# Shaping a nanobody against a Linum TF-B3 domain protein

The target, a TF-B3 domain-containing protein from Linum: MAEHAEGMPKPGRGNTSTSSVSPSFFITINPNHMKNHLVYLPTDFVFKHMKLENSTVMVYSDDGTGAWHLSFVFKQRSKSERGRGRGIFCGGWSAFCEDNSLKSGDICRFKLISRDEMEVTIERN

The starting nanobody binder: QVQLQESGGGLVQAGGSLRLSCAVSGITVSNYLMYWYRQAPGKQRELVAIIIRLGKTLYADSAKGRFTISRDNTKNTVYLQMDNLKPEDTAVYYCNAYRRGALYWGQGTQVTVSS

This is the structural model for those sequences.
Amino acid sequence: MAEHAEGMPKPGRGNTSTSSVSPSFFITINPNHMKNHLVYLPTDFVFKHMKLENSTVMVYSDDGTGAWHLSFVFKQRSKSERGRGRGIFCGGWSAFCEDNSLKSGDICRFKLISRDEMEVTIERN
Amino acid sequence: QVQLQESGGGLVQAGGSLRLSCAVSGITVSNYLMYWYRQAPGKQRELVAIIIRLGKTLYADSAKGRFTISRDNTKNTVYLQMDNLKPEDTAVYYCNAYRRGALYWGQGTQVTVSS
């Protein structure tokens, strides 16, 4: 009886992870997102769906033409402010912005496709 | 029906080489983002290498300079050439395919590197 490592998909699991219930969030791009080389993620999404620890998230374009490593950092503000913290994308964010030629008003929609992988779709405005 | 079948794993001495293959049916590998993950017992899975639709490749730091991902579109197969293997490369290696919300994976192939 071979046991797969924890967290890995089992063989034969199909393509249905793209169902309508995958968690997602969007970010409307502003000049500070590009200037500061980072972006804060929506707090509700972070606390509901992400590990509250630093990690790397792999982001794929929905058409398979792009892939990026983004550093996810969870910052706890104060030892007395339990439950308060913020998630950010930082390492790799500048390259992501440049590769996608992001401009103010563009909307990036991120959809969680596994615990450390996200699909991104970009709407231009 | 989509299937990804990894092969080429095995036991190898440190410093050695292995070539993993991922034979794919039901989809065309050149239309998908293809990648390898690995997972050792007790550790979180780790991305190893990616080849995107247009052929550009991306590697984890642990794999750079030693591993090469490639694909053969005529055989509908993706490869991972692993050179200068080290004991810390010991893991189950999984082939994955992704596009437009469709995610597929195989059963994995064991690589064991002995000193």
């Amino acid at each position: 009886m071979a046991e797969h490592a924890e967290g890995m998909p089992k063989p034969g699991r199909g393509n249905t992870s793209t169902s309508s219930v995958s968690p997602s969030f969007f970010i409307t791009i502003n000049p500070n997102h590009m200037k500061n080389h980072l972006v804060y993620l929506p707090t509700d999404f972070v606390f509901k769906h992400m590990k509250l620890e630093n990690s790397t998230v792999m982001v794929y374009s929905d058409d398979g033409t792009g892939a990026w490593h983004l550093s996810f950092v969870f910052k706890q503000r104060s030892k007395s402010e339990r439950g308060r913290g913020r998630g950010i994308f930082c390492g790799g964010w500048s390259a992501f912005c440049e590769d996608n030629s992001l401009k103010s008003g563009d909307i990036c929609r991120f959809k969680l496709i596994s615990r450390d992988e996200m699909e991104v779709t970009i709407e231009r405005n | 029906q989509v299937q990804l079948q990894e092969s080429g794993g095995g036991l190898v001495q440190a410093g050695g080489s292995l070539r993993l293959s991922c034979a794919v049916s039901g989809i065309t590998v050149s239309n998908y983002l293809m990648y390898w993950y690995r997972q050792a017992p007790g550790k979180q899975r780790e991305l190893v290498a990616i080849i995107i639709r247009l052929g550009k490749t991306l590697y984890a730091d642990s794999a750079k300079g030693r591993f090469t991902i490639s694909r053969d579109n005529t055989k509908n197969t993706v490869y991972l050439q692993m050179d200068n293997l080290k004991p810390e490369d010991t893991a189950v290696y999984y082939c994955n395919a992704y596009r437009r919300g469709a995610l597929y994976w195989g059963q994995g192939t064991q690589v064991t590197v002995s000193s």

The site centres on target strands carrying Met58, Tyr60, Ala67, His69, Glu117 and Glu119, with a loop from Asp62 to Thr65. Numbering runs sequentially along each chain and follows no antibody scheme. All structures and binding outcomes here are computed, not measured.

Each design makes one substitution in the template, the best binder so far, and is compared with it.

## Around target Tyr60 and the neighbouring loop

What does histidine in place of the binder's Leu33, in CDR1, do? By the model, it makes binding far less likely. Leucine rests against target Tyr60, whereas the histidine design has no reliable predicted placement. A polar ring may suit this hydrophobic contact poorly.

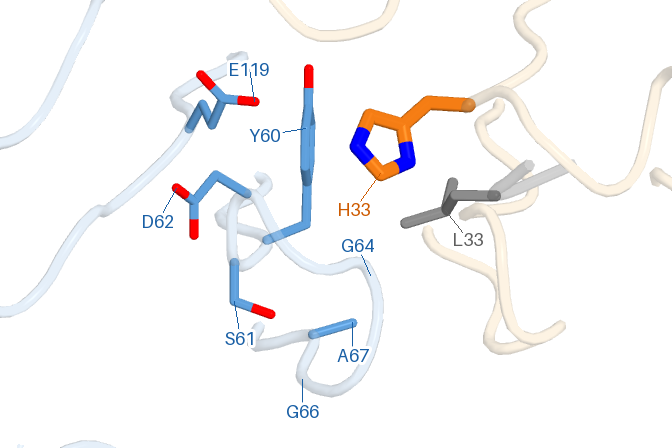
Histidine (orange) in place of Leu33 (gray), with target residues including Tyr60 and Gly64 in blue. In every panel, a dashed line is a polar contact in that particular model; the text counts only contacts that most of the models share.

How does phenylalanine in place of Ile52, in the binder's CDR2, fare? The model finds this design less likely to bind. Isoleucine lies against target Thr65 and Gly66. With phenylalanine the complex is uncertain, so crowding by the larger ring is only a possible cause.

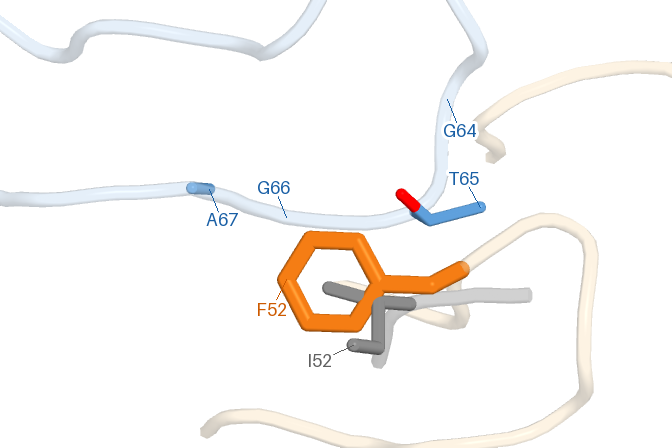
Phenylalanine in place of Ile52, beside target Thr65 and Gly66.

What follows from leucine in place of Tyr98, in CDR3? Predicted binding is about as likely as before, and the template stays. Leucine keeps tyrosine's contacts with target Tyr60 and Ile113 but loses its contact and hydrogen bond with Glu119. Binder Trp105 gains a backbone hydrogen bond to target Gly12. The bond to Glu119 appears dispensable, or at least replaceable.

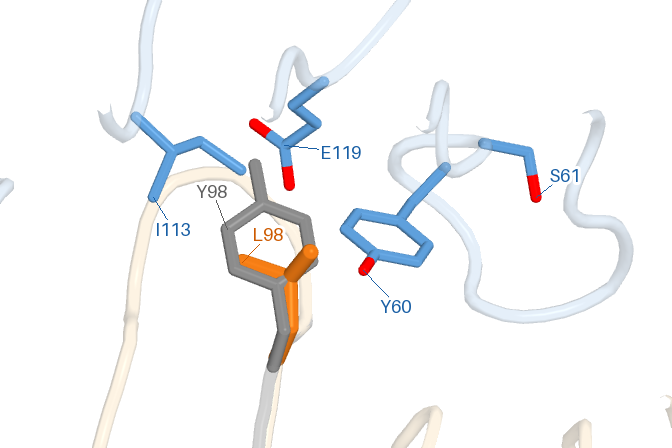
Leucine in place of Tyr98, near target Tyr60, Ile113 and Glu119.

What about tyrosine in place of the neighbouring binder residue, Arg99? Binding becomes far less likely in the model. Arginine only grazes target Asp62 and Asp63, and the tyrosine design cannot be placed with confidence. Such light contact explains little, though arginine's positive charge may matter near these acids.

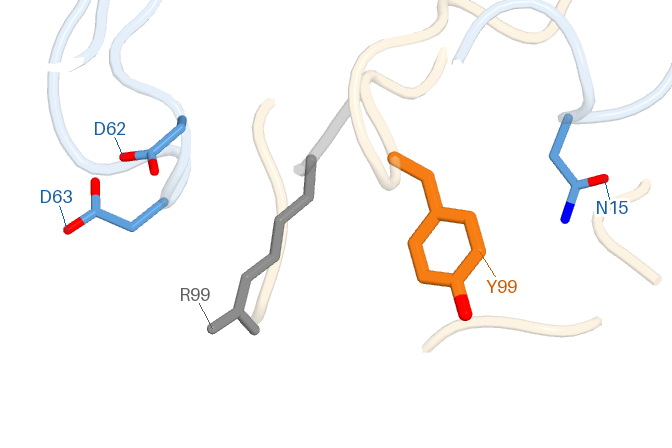
Tyrosine in place of Arg99, overlaid on the template's pose, with target Asn15, Asp62 and Asp63.

How does the binder respond to glutamate in place of Tyr98? It is far less likely to bind, by the model. Tyrosine touches target Tyr60, Ile113 and Glu119, while glutamate yields no dependable complex. A negative charge plausibly fits badly between hydrophobic side chains and another acid.

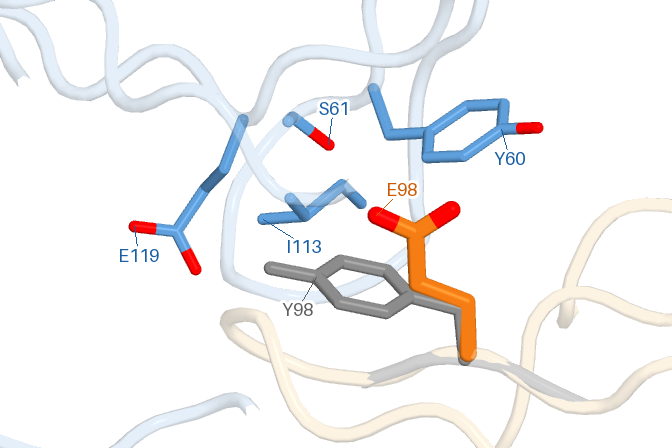
Glutamate in place of Tyr98, overlaid on the template's pose, with target Tyr60, Ile113 and Glu119.

## CDR2 at target Thr65 and Gly66

What happens with threonine in place of the binder's Ile52? The model rates this design more likely to bind, and it becomes the template. Threonine keeps the contacts with target Thr65 and Gly66 and adds a hydrogen bond to the Thr65 backbone. Binder Leu54 now meets target Thr65, while binder Lys56 gains a hydrogen bond to the target's Ala67 backbone and a salt bridge with its Asp99. A small side chain with a hydroxyl seems suited to this exposed backbone.

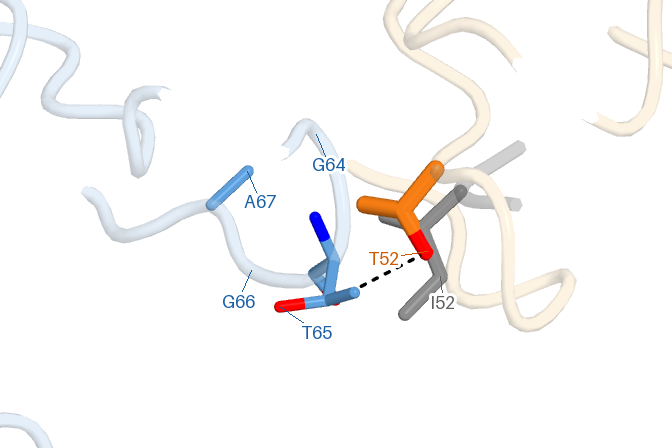
Threonine in place of Ile52, beside target Thr65 and Gly66.

What does arginine in place of the binder's new Thr52 bring? The design is far less likely to bind, according to the model. Arginine still touches target Thr65 and Gly66 and reaches Ala67, moving its backbone hydrogen bond there from Thr65. Despite some gains elsewhere, binder Lys56 loses its links to target Ala67 and Asp99, and binder Ile50 leaves target Met58. The long side chain may displace its neighbours.

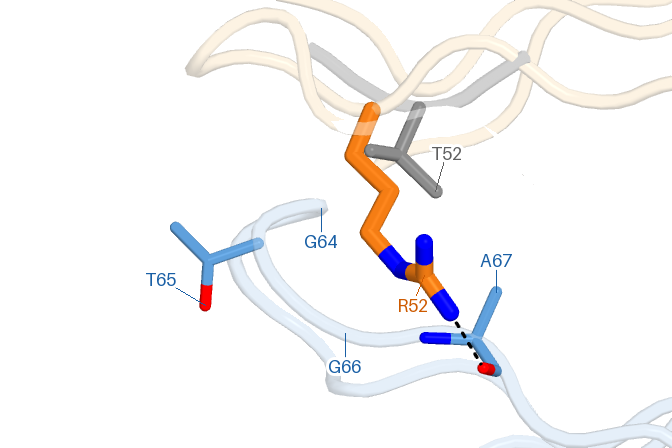
Arginine in place of Thr52, beside target Thr65, Gly66 and Ala67.

## CDR3 and CDR2 across the strands and loop

How does phenylalanine in place of the binder's Tyr98 compare? Modelled binding is more likely, so Phe98 joins Thr52 in the template. The ring gives up its hydrogen bond to target Glu119, still touches that residue and Tyr60, and adds Asp62 and Ile113. Among other gains and losses, the backbone of binder Gly101 now bonds to target Glu119. Taken with the leucine and glutamate designs, this suggests that a nonpolar ring matters more here than a hydroxyl.

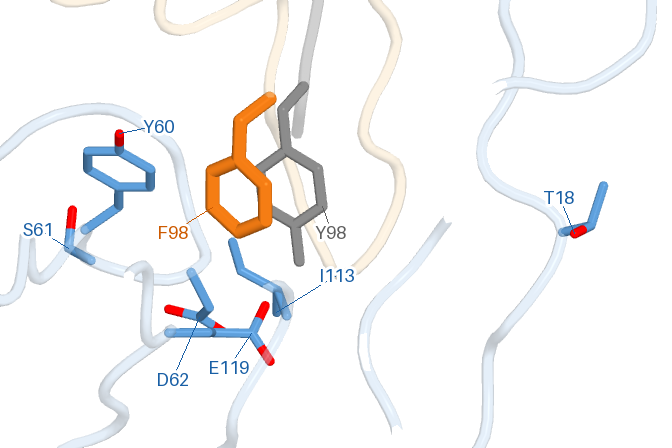
Phenylalanine in place of Tyr98, with target Tyr60, Asp62, Ile113 and Glu119.

What is the effect of histidine in place of Tyr59, in CDR2? The model sees binding as about equally likely, and tyrosine is kept. Neither residue holds a steady contact with the target, which may explain the indifference. New contacts from binder Arg45 and Tyr94 to target Met8 bring no evident benefit.

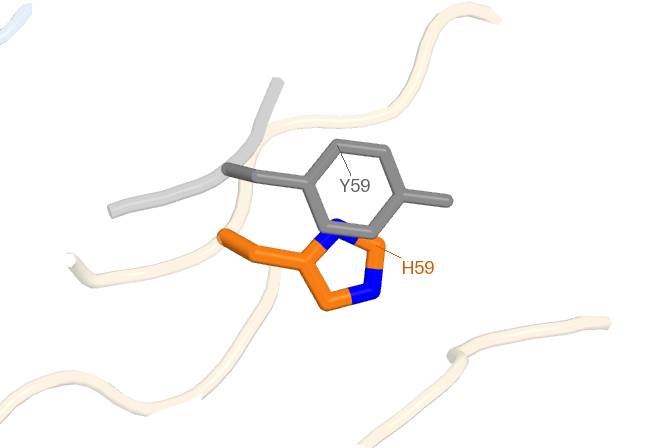
Histidine in place of Tyr59, with no target residue close enough to draw.

Where does asparagine in place of the binder's Thr52 lead? To a design that is less likely to bind, by the model. In this template, threonine touches target Thr65 and Gly66 without its earlier hydrogen bond. Asparagine bonds to the Thr65 backbone but loses Gly66, and binder Tyr104 parts from target Asn15. Shape therefore seems to count alongside hydrogen bonding.

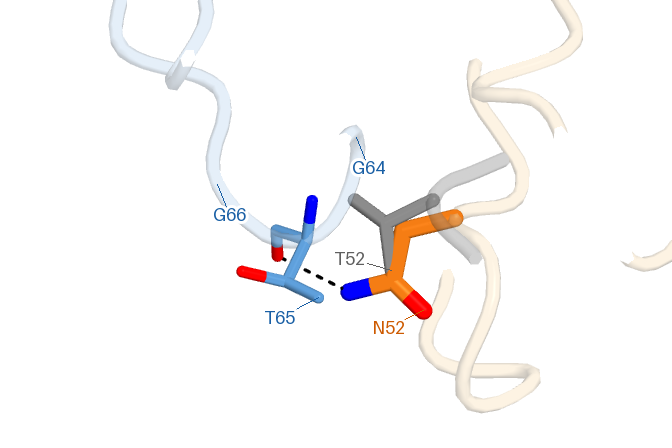
Asparagine in place of Thr52, beside target Gly64, Thr65 and Gly66.

What comes of tyrosine in place of Leu103, in CDR3? The model judges binding more likely, and the substitution enters the template. Leucine only brushes the target, around Asn15 and Ile113. Tyrosine lies against target Tyr60 and hydrogen-bonds to both Tyr60 and Glu119, probably helped by its longer reach and polar tip. The binder also shifts: its Leu47 meets target Tyr60 and its Arg45 rests on target Ser114, while its Tyr35 loses links to target Tyr60 and Glu117.

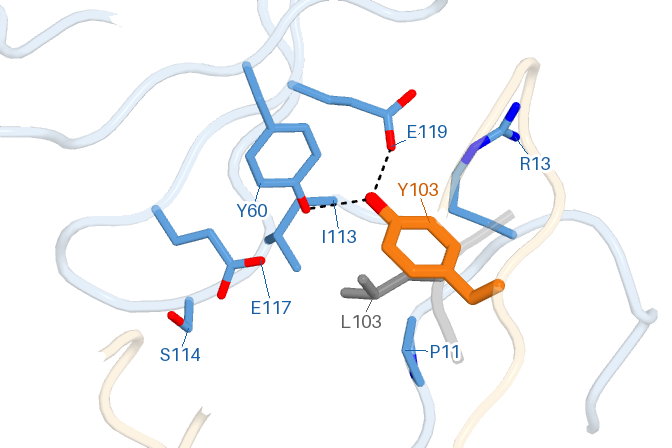
Tyrosine in place of Leu103, with target Tyr60, Ile113, Glu117 and Glu119.

## The CDR2 edge, from target Thr65 to His69

How does valine in place of the binder's Thr52 perform? It leaves the design far less likely to bind in the model. Valine has nearly the same shape and still touches target Thr65 and Gly66, but cannot make the hydrogen bond to the Thr65 backbone that threonine forms in this template. Binder Arg45 and Leu47 also lose contacts. The comparison points to a role for the hydroxyl.

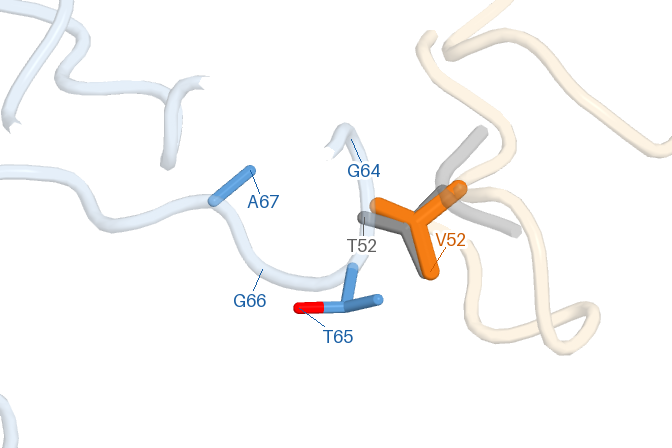
Valine in place of Thr52, beside target Thr65 and Gly66.

What does isoleucine in place of the binder's Leu54 do? Predicted binding becomes far less likely. Both isomers touch target Thr65, so the local contacts do not explain the drop. Farther away, binder Trp105 gains a hydrogen bond to the backbone of target Lys10, but binder Leu47 loses target Tyr60 and Glu117, and binder Arg45 loses target Ser114.

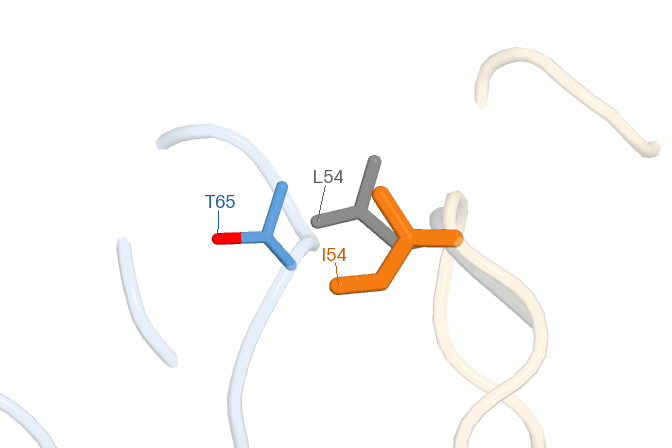
Isoleucine in place of Leu54, beside target Thr65, with the old binder overlaid on the new pose.

And isoleucine in place of Lys56, also in CDR2? By the model, this design is far less likely to bind. Lysine hydrogen-bonds to the backbone of target Ala67, whereas isoleucine has no side-chain donor and merely skims target Thr65. The binder shifts, and its Leu47 leaves target Tyr60. Lysine may help anchor this edge.

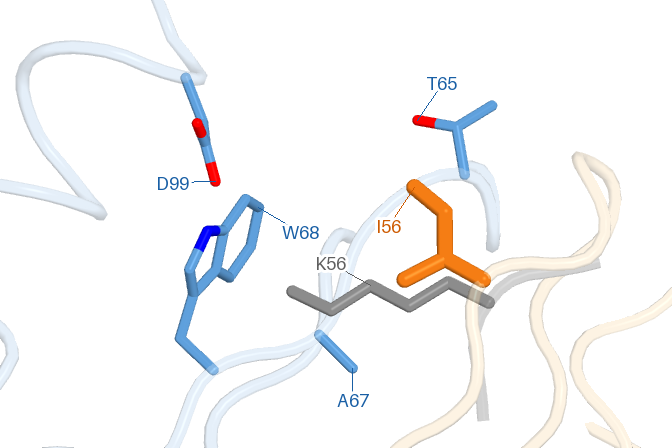
Isoleucine in place of Lys56, with target Thr65, Ala67, Trp68 and Asp99.

What happens with phenylalanine in place of the binder's Tyr59? The modelled likelihood of binding is essentially unchanged, and the template stands. Both residues hydrogen-bond to target His69 through their own backbone, so the hydroxyl is probably unnecessary.

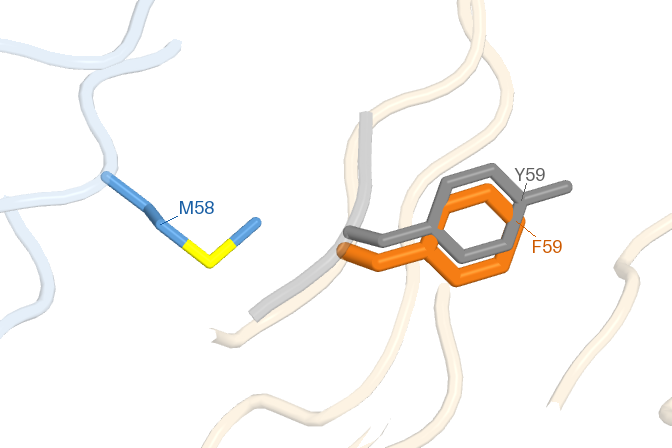
Phenylalanine in place of Tyr59, with target Met58.

How does aspartate in place of the binder's Thr52 fare? The model makes it far less likely to bind. Aspartate touches target Thr65 but loses threonine's hydrogen bond there and its contact with Gly66. The binder shifts, shedding contacts made by its Gln3, Arg45 and Leu47. A carboxylate cannot donate a hydrogen bond as a hydroxyl can, and may be repelled by the acidic target loop.

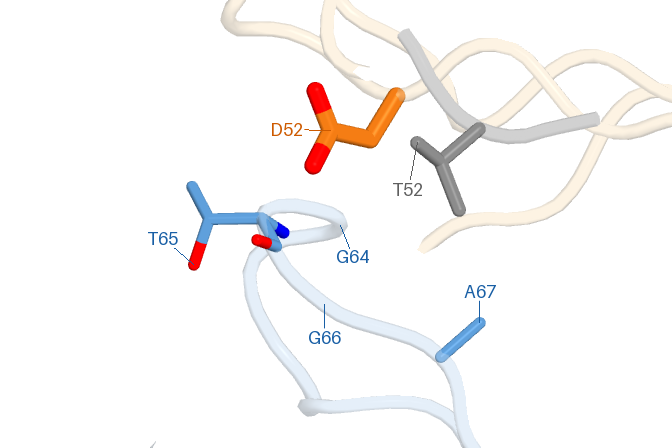
Aspartate in place of Thr52, beside target Thr65 and Gly66.

## The whole interface

The best design carries Thr52, Phe98 and Tyr103 and, by the model, is far more likely to bind than the starting nanobody, with a confidently predicted interface.

Its sequence: QVQLQESGGGLVQAGGSLRLSCAVSGITVSNYLMYWYRQAPGKQRELVAIITRLGKTLYADSAKGRFTISRDNTKNTVYLQMDNLKPEDTAVYYCNAFRRGAYYWGQGTQVTVSS

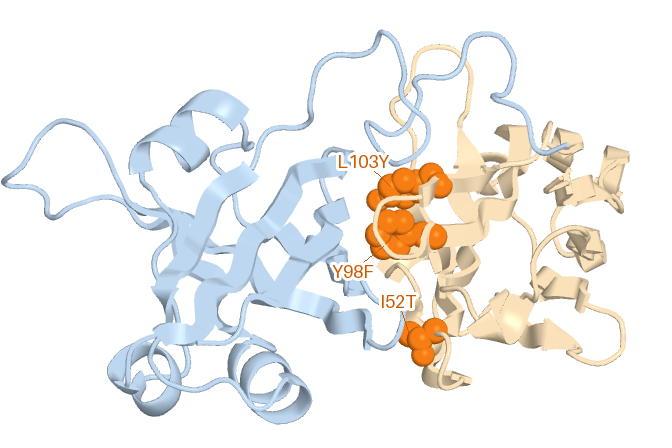
The final complex, with the target pale blue, the binder pale orange and the substituted side chains as orange spheres.

The predictions favor surrounding target Tyr60 with hydrophobic binder side chains: Leu33, Leu47 and a nonpolar ring at 98. Tyrosine at binder position 103 adds hydrogen bonds to target Tyr60 and Glu119.

Along the target's Asp62 to Ala67 stretch, they favor hydrogen bonds to the backbone, supplied by binder Thr52, Arg53, Lys56 and Arg100. Binder position 52 does best with small, uncharged, hydroxyl-bearing threonine. The binder's Leu54 and Arg99 are worth keeping, while its position 59 tolerates both alternative rings tried.

On the binder, the predictions argue against acids at 52 or 98, bulky or purely nonpolar side chains at 52, histidine at 33, tyrosine at 99, and isoleucine at 54 or 56.